# Designing a nanobody against ribosomal protein uL22

Target, bacterial large ribosomal subunit protein uL22: MGAQGSGLRASLRRVHLSPQKARLVLNMVRGRQIEDAQQILQHSTKKGARLVLKLLNSAIANARERNVRGSGEIDIDRLWVTGAWADMGRPLKRYMPRAQGRASPIRKRFSHLTLVLSEK

Starting nanobody (VHH): EVQLVESGGGLVQPGGSLRLSCAASGFTIDDYAMAWFRQAPGKEREFVAESVSGIPIDYGASVVGRFTMSRDDSKNTVYLQMNSLRAEDTAVYYCAAEALIVVGGPGLYWGQGTLVTVSS

Predicted complex (target, then binder):
């Protein structure tokens, strides 16, 4: 049982990229130390890599901010991407079929990306 | 502190027009999905419109073609231009903001609402 404890969850909503394409990028960084993940994303030509890098950097910045205000509970040097996944995104509205009894085109696909950073 | 303040509601005759404003503070609207919802007495809250920077505005079926949402990032404000108003548009109109990147906190905020009454 790990007592390493403090996970940091970061989500990016409304990503204009299919969940399938997003997962290709997330698979590259799952299980990586955050510096390695940053390098992988920085050197990738995939459009989703830039978005995931932005999300990763926001999570790291949040962890650093907590250290400044707290007693230094998060060791940035020990953070790893322990979770990374993509879901079908939903807009803020509760989405309903456009009209009953009418054919509707498939809605645009948005993704909801989640990273979990944890100390190892 | 995050705040959303709606204004511009009032009494208007059928066929008339009204413009609602939602001024945001404590965050930059460019980082949020901004939305309008409405709630008529005795009914569930209904989606009206949603704006996400770089994505076409999404409208509810009951208002498409009559309402236009817009953003002014320099004023940190969103607007709802309501034309060809009908009695069924009578409702309290709410502004909502959902964070596009969420790290460890609540990501959804609501304003207090502004009343629109369409009556002859």
């Amino acid at each position: 049982m790990g007592a390493q404890g403090s996970g940091l969850r970061a989500s990016l909503r409304r990503v204009h990229l299919s969940p399938q394409k997003a997962r290709l990028v997330l698979n590259m960084v799952r299980g990586r130390q955050i510096e390695d993940a940053q390098q992988i994303l920085q050197h990738s030509t995939k459009k989703g890599a830039r978005l995931v890098l932005k999300l990763l950097n926001s999570a790291i910045a949040n962890a650093r901010e907590r250290n400044v205000r707290g007693s230094g509970e998060i060791d940035i040097d020990r953070l790893w991407v322990t979770g990374a996944w993509a879901d079908m995104g939903r807009p803020l509205k509760r989405y309903m079929p456009r009209a009953q009894g009418r054919a509707s085109p498939i809605r645009k696909r948005f993704s909801h990306l989640t990273l979990v950073l944890s100390e190892k | 502190e995050v705040q959303l303040v709606e204004s511009g509601g009032g009494l208007v005759q059928p066929g008339g027009s009204l413009r609602l404003s939602c001024a945001a503070s404590g965050f930059t609207i460019d980082d949020y999905a901004m939305a309008w919802f409405r709630q008529a007495p005795g009914k569930e809250r209904e989606f009206v419109a949603e704006s996400v920077s770089g994505i076409p505005i999404d409208y509810g079926a009951s208002v498409v073609g009559r309402f236009t949402m817009s953003r002014d990032d320099s004023k940190n404000t969103v607007y709802l231009q309501m034309n060809s108003l009908r009695a069924e548009d009578t409702a309290v109109y709410y502004c909502a903001a959902e964070a596009l990147i969420v790290v460890g906190g609540p990501g959804l905020y609501w304003g207090q609402g502004t009343l629109v009454t369409v009556s002859s």

Residues are numbered sequentially along each chain, not by an antibody scheme. All structures here were computed, so every effect on binding is a prediction rather than a measurement.

The site centred on an arginine-rich target strand, L8 to R14. The binder's CDR3 paired with its backbone and reached a neighbouring helix at target K54, A59 and N62. CDR2 and the framework met target R14 and the loop residues L92, K93 and F110. Each step was built on, and compared with, the best design so far, called the working design.

## CDR3 along the target strand

Step 1 was E98L/L100I/V102T. The binder's E98 had formed salt bridges with target R13 and R14 and rested against L92, while its L100 and V102 paired backbones with target R13 and S11. Together the substitutions made predicted binding weaker, and they were dropped. The variant could not be placed reliably on the target, and no single substitution can be blamed.

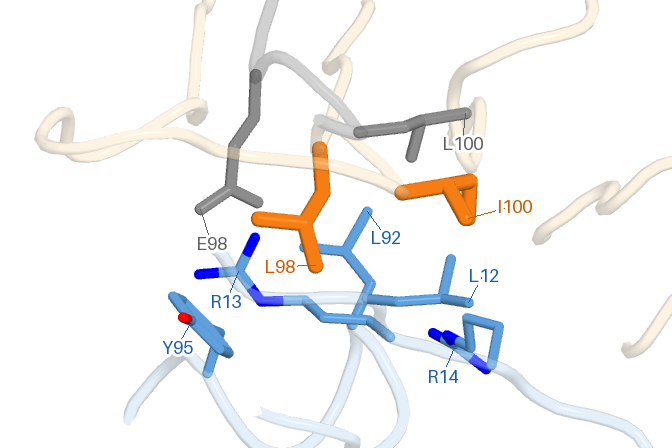
E98L and L100I near target R13, R14 and L92, with old side chains in gray, new ones in orange and target residues in blue. Only one of the repeated predictions is pictured each time, with dashes for its possible hydrogen bonds; only those that persist from model to model count as bonds in the text.

Step 2 tried L108I, at a CDR3 leucine that lay against target L92. The variant was predicted to be the weaker binder and was set aside. Its position on the target was uncertain, leaving no contacts to explain the loss.

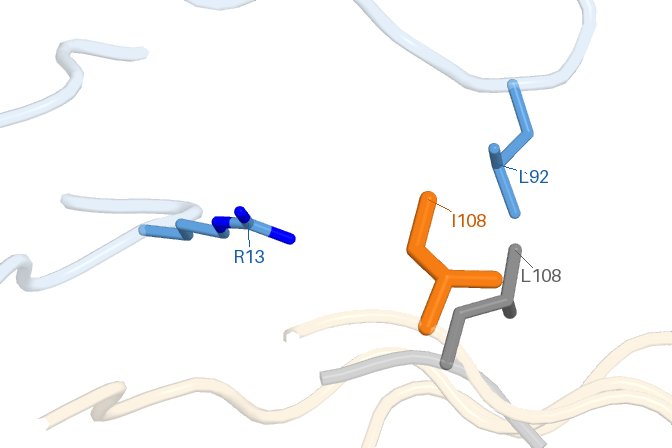
L108I near target R13 and L92.

Step 3 was L100Y. Besides its backbone hydrogen bond to target R13, the leucine had leaned on R14. According to the model, L100Y increased binding, and it entered the working design. Tyrosine kept both interactions, while binder I55 lost target F110 and binder E98 lost target L92. These contacts do not explain the gain.

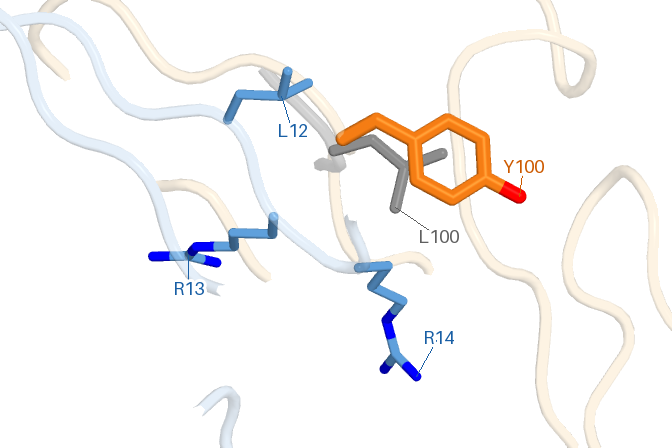
L100Y beside target L12, R13 and R14.

Step 4 combined V103H/G104T/G107V. Binder V103 had nestled among target L8, A10, S58, A59 and N62; G104 only grazed target R9 and R66, and G107 grazed R13. The set made computed binding weaker and was discarded. The binder shifted, and its H103 hydrogen-bonded to target S58 and the R9 backbone but lacked the packing on L8 and A59. Neither T104 nor V107 held a contact. Histidine may suit this largely nonpolar patch poorly, though replacing two flexible glycines could also have cost something.

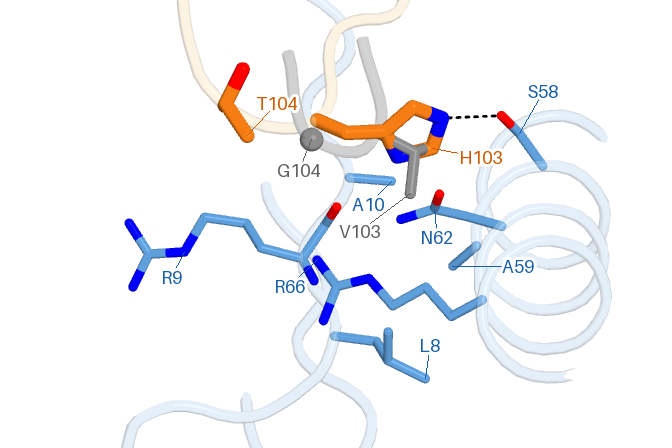
V103H and G104T among target L8, R9, A10, S58, N62 and R66.

## Around target R13 and R14

Step 5, E50L, replaced a CDR2 glutamate that formed a salt bridge with target R14. The modelled variant was the weaker binder, so E50 stayed. Leucine only brushed target R14 and L92, and the binder moved, gaining contacts with target M96 and F110. That extra packing apparently could not replace the charge pair.

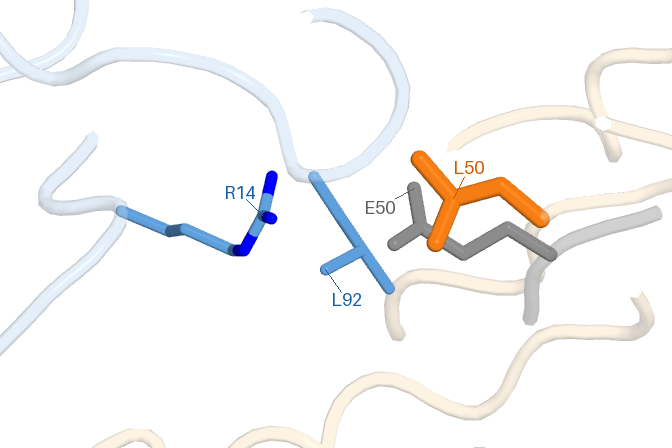
E50L near target R14 and L92.

Step 6 was A96F/A99Y, at two CDR3 alanines that lightly touched target L92 and R13, respectively. In the model, the pair decreased binding sharply and was rejected. No dependable arrangement of the complex emerged. One or both rings may have crowded the loop or its interface.

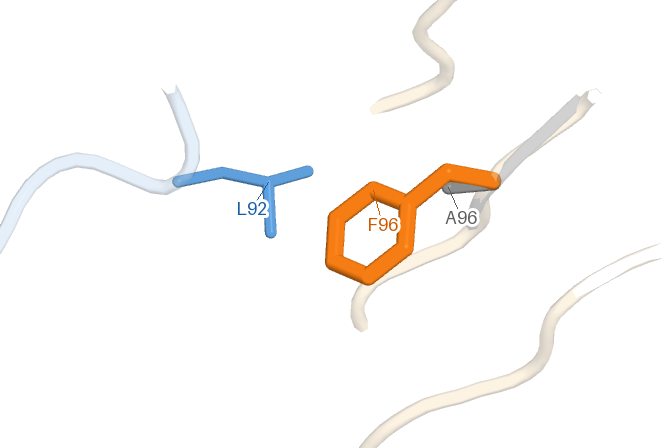
A96F near target L92, with the variant laid onto the earlier design's pose.

Step 7 was V102S, where the binder's valine paired backbones with target S11. V102S made predicted binding stronger and was kept. Serine preserved the pairing and added a hydrogen bond to target R13. The backbone of binder A99 also bonded to R13, while binder E98 lost its salt bridge there. A small polar side chain probably suited the neighbouring arginine better. The threonine in step 1 came with other changes, so it was no separate test of a hydroxyl.

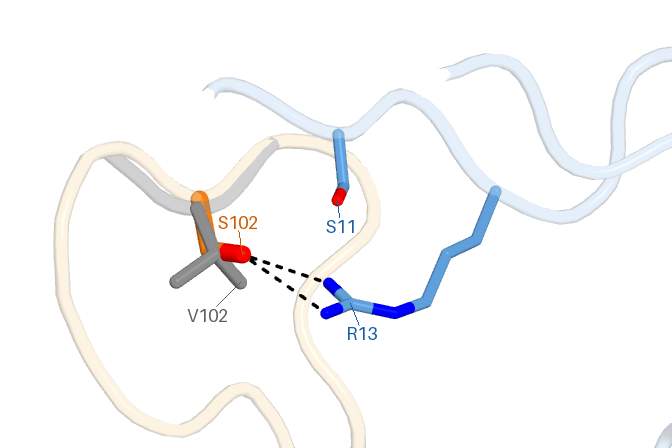
V102S beside target S11 and R13.

Step 8, E50W, again replaced the binder's salt bridge to target R14. The variant was expected to be a far weaker binder and was dropped. Tryptophan lay against target R14 and M96, but binder A33 lost R14, and binder F47 and D58 lost target K93. Both replacements at position 50 removed a negative charge, the likely shared cost, and tryptophan's bulk may have added to it.

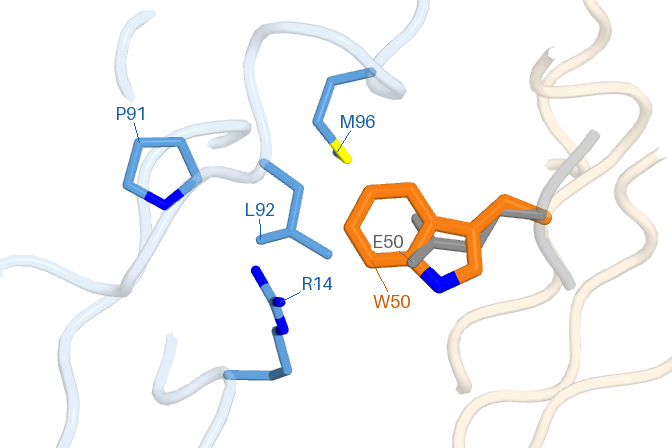
E50W among target R14, L92 and M96.

Step 9 tried Y100R, at the binder tyrosine that rested on target R14 and paired backbones with R13. According to the model, it decreased binding, and Y100 remained. Arginine kept the pairing, added a bond to the R13 backbone and packed against target L12 instead of R14. Binder E50 lost its salt bridge to R14. A positive charge beside two target arginines plausibly disturbed their surroundings.

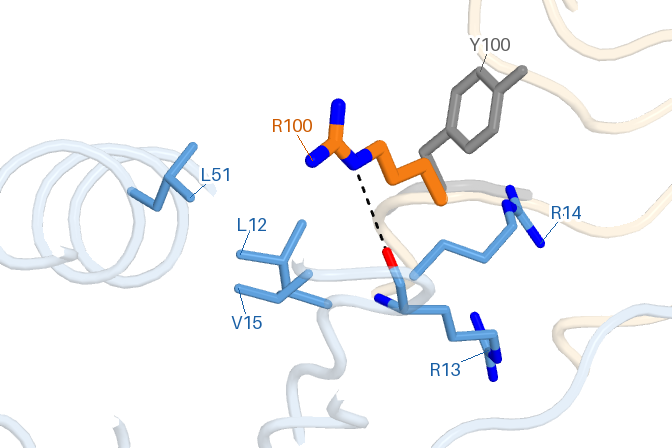
Y100R near target L12, R13 and R14.

## The CDR3 tip and the target helix

Step 10 was V103I/G104D. The binder's valine sat between the target strand and helix, and its glycine made a backbone hydrogen bond with target R9. The pair made computed binding stronger and was carried forward. I103 kept the valine's partners. D104 retained the backbone pairing, added another bond to the R9 backbone, packed on target L8 and formed a salt bridge with target R66. Binder I101 also reached target L55, though binder D58 lost target K93. The new charge pair is an attractive explanation, but isoleucine may have contributed too.

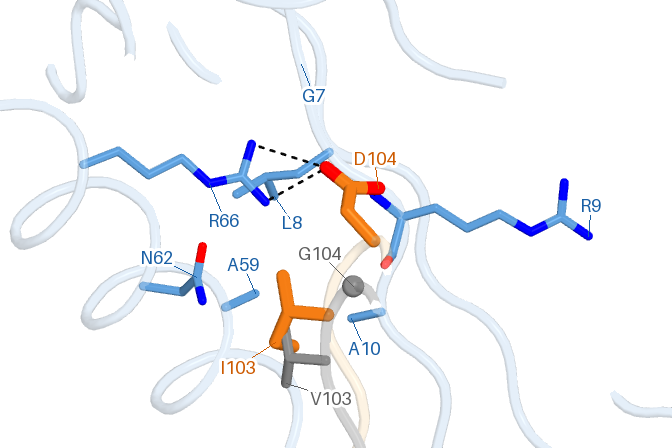
V103I and G104D among target L8, R9, A10, N62 and R66.

Step 11, D104W, replaced the binder aspartate that engaged target L8, R9 and R66. The variant was predicted to be a much weaker binder, and D104 stayed. Tryptophan kept the backbone pairing, touched target A3, L8, R66 and I74, and hydrogen-bonded to N62, but the salt bridge was gone. Broader contact apparently did not make up for the lost charge or the added bulk.

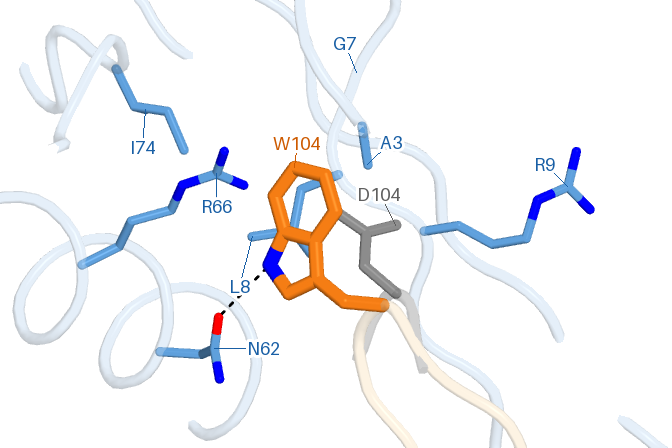
D104W among target A3, L8, R9, N62, R66 and I74.

## CDR1, CDR2 and the target loops

Step 12 combined T28S/I57T, in CDR1 and CDR2, where neither residue held a lasting target contact. In the model, the pair left binding essentially unaffected and was not adopted. Both new residues also stayed clear of the target, which probably explains the result, although binder D58 regained its salt bridge to target K93.

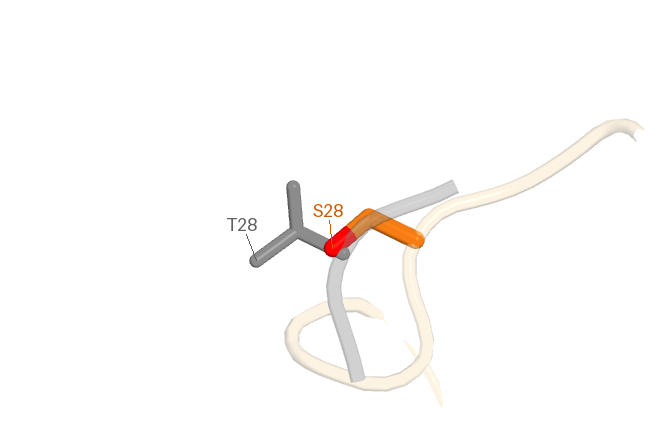
T28S, with no target residue close enough to draw.

Step 13 was I55H/D58G/G107S. In the working design, binder I55 had no stable contact, D58 just reached target R94, and G107 grazed target R13. The combination made predicted binding stronger and became the working design. Binder H55 packed against target H16 and F110, S107 hydrogen-bonded to target R13, and G58 lightly touched target R94, Y95 and I106. Binder V52 gained target F110, while binder Y59 paired backbones with target Y95 and lay on P97. Glycine may have let this binder segment approach the target more closely, but the step did not separate the substitutions.

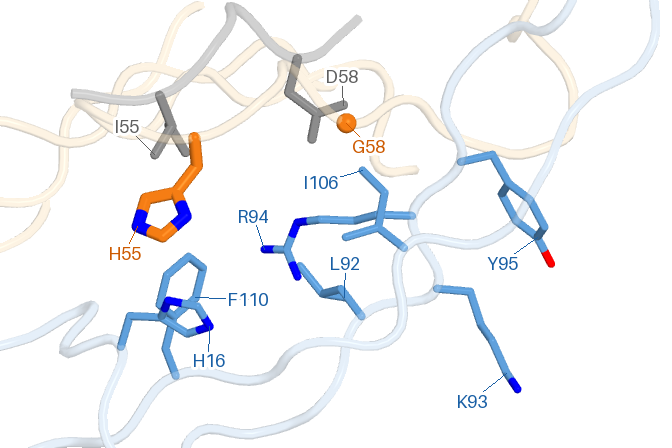
I55H and D58G near target H16, R94, Y95, I106 and F110.

## The interface rim and the arginine pair

Step 14 tried L108F; by then the binder's leucine had no persistent target contact. The modelled variant was neither clearly stronger nor weaker, so L108 stayed. Phenylalanine found no partner either, and binder A33 and E98 lost contacts with target R14 and R13, respectively. Unlike step 2, this changed a residue that no longer touched target L92, which may explain the tolerance.

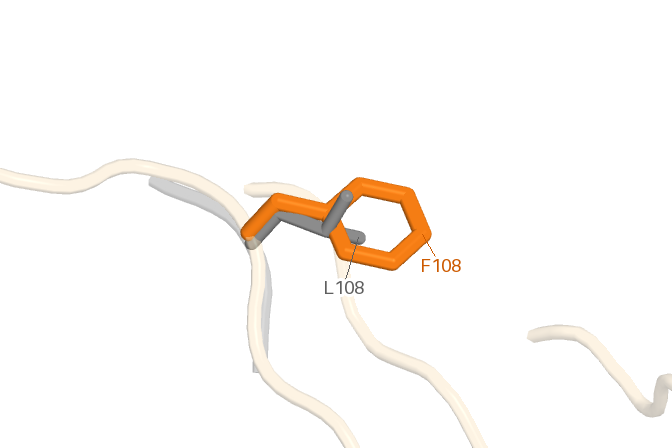
L108F, with no target residue close enough to draw.

Step 15, Y100L, restored the binder's original residue at the position that paired with target R13 and leaned on R14. According to the model, binding was about the same, and Y100 was retained. Leucine made the same contacts. Tyrosine's advantage in step 3 thus seems to have depended on the surrounding design.

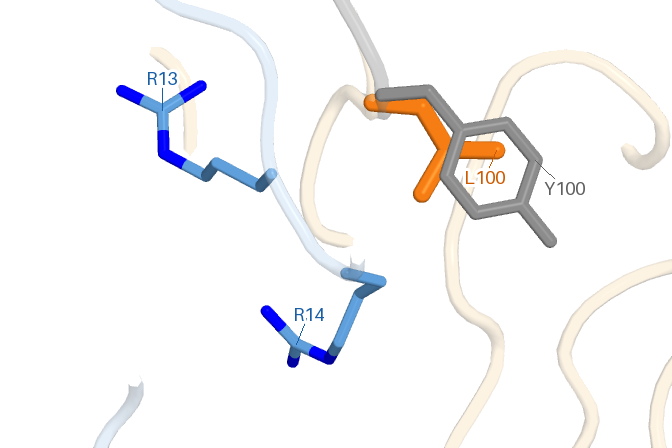
Y100L beside target R13 and R14.

Step 16 was S53K, at a CDR2 serine without a regular target partner. It made predicted binding little different and was not kept. Lysine also stayed out of contact, presumably far enough away for its positive charge to be harmless.

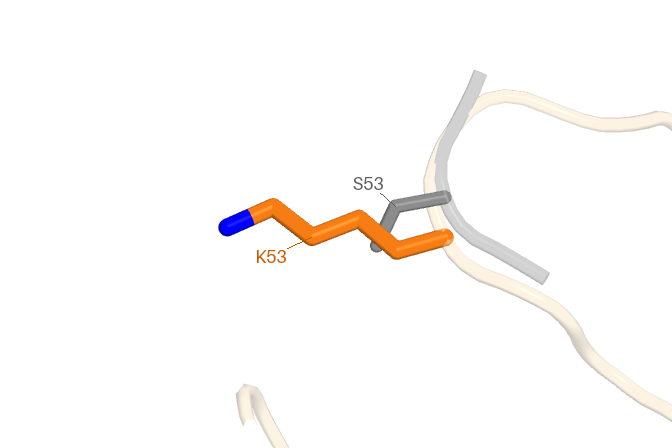
S53K, with no target residue close enough to draw.

Step 17 was E98Q, at the binder glutamate that packed on target R13 and again formed salt bridges with R13 and R14. The variant was computed to bind about as well as the working design, which kept E98. Glutamine still packed on R13 and hydrogen-bonded to R14. A neutral polar group apparently sufficed, so lost charge alone may not account for step 1.

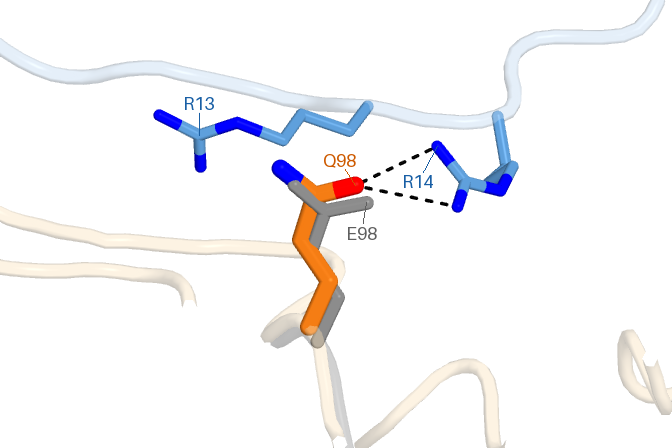
E98Q beside target R13 and R14.

Step 18, S107A, removed the binder hydroxyl that bonded to target R13. In the model, it left binding roughly unchanged, and S107 stayed. Alanine only skimmed R13. The hydrogen bond therefore seemed dispensable, pointing to I55H, D58G or both as the likelier source of the gain in step 13.

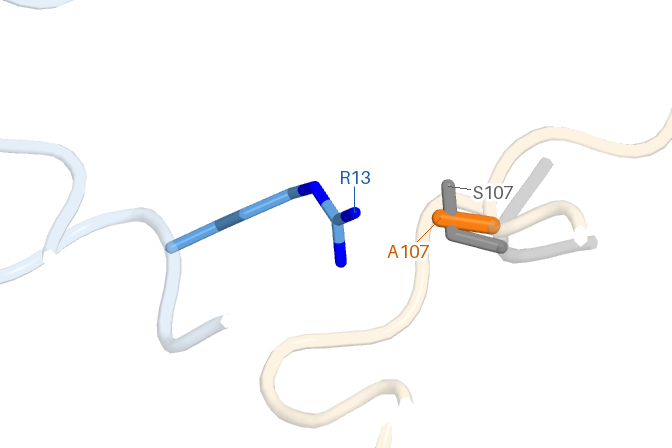
S107A beside target R13.

## What the target asks of a binder

The best design came from step 13 and carried I55H/D58G/L100Y/V102S/V103I/G104D/G107S. It had a confidently modelled interface and was predicted to bind far better than the start.

Its sequence: EVQLVESGGGLVQPGGSLRLSCAASGFTIDDYAMAWFRQAPGKEREFVAESVSGHPIGYGASVVGRFTMSRDDSKNTVYLQMNSLRAEDTAVYYCAAEAYISIDGPSLYWGQGTLVTVSS

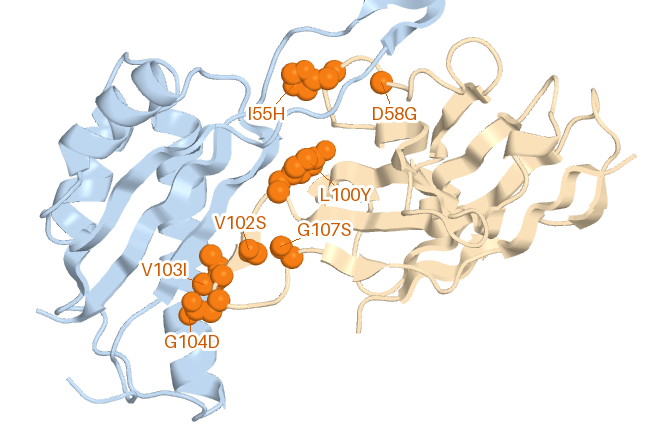
The whole final complex, with the target in pale blue, the binder in pale orange and side chains that differ from the start as orange spheres.

The predictions favor a CDR3 whose positions 100, 102 and 104 pair backbones with target R13, S11 and R9. Along it, they favor an uncharged tyrosine or leucine at binder position 100, serine at 102 and an aliphatic residue at 103, between target strand and helix. Binder I101 packed on target L12, K54 and L55 but was never varied.

Acidic residues were preferred at binder position 50, facing target R14 and R94, and at 104, facing target R66. Position 98 accepted glutamate or glutamine, and 107 serine or alanine. Binder H55 and G58 were favored as part of a set, with H55 against target H16 and F110 and the neighbouring Y59 paired with target Y95.

The predictions argue against hydrophobic replacements for the binder's acids at 50 and 104, especially tryptophan, against arginine at 100, and against aromatic rings at 96 and 99 together. Isoleucine at 108 also fared poorly while that position touched the target. On this basic surface, well-placed charges and hydrogen bonds appeared to matter more than added bulk.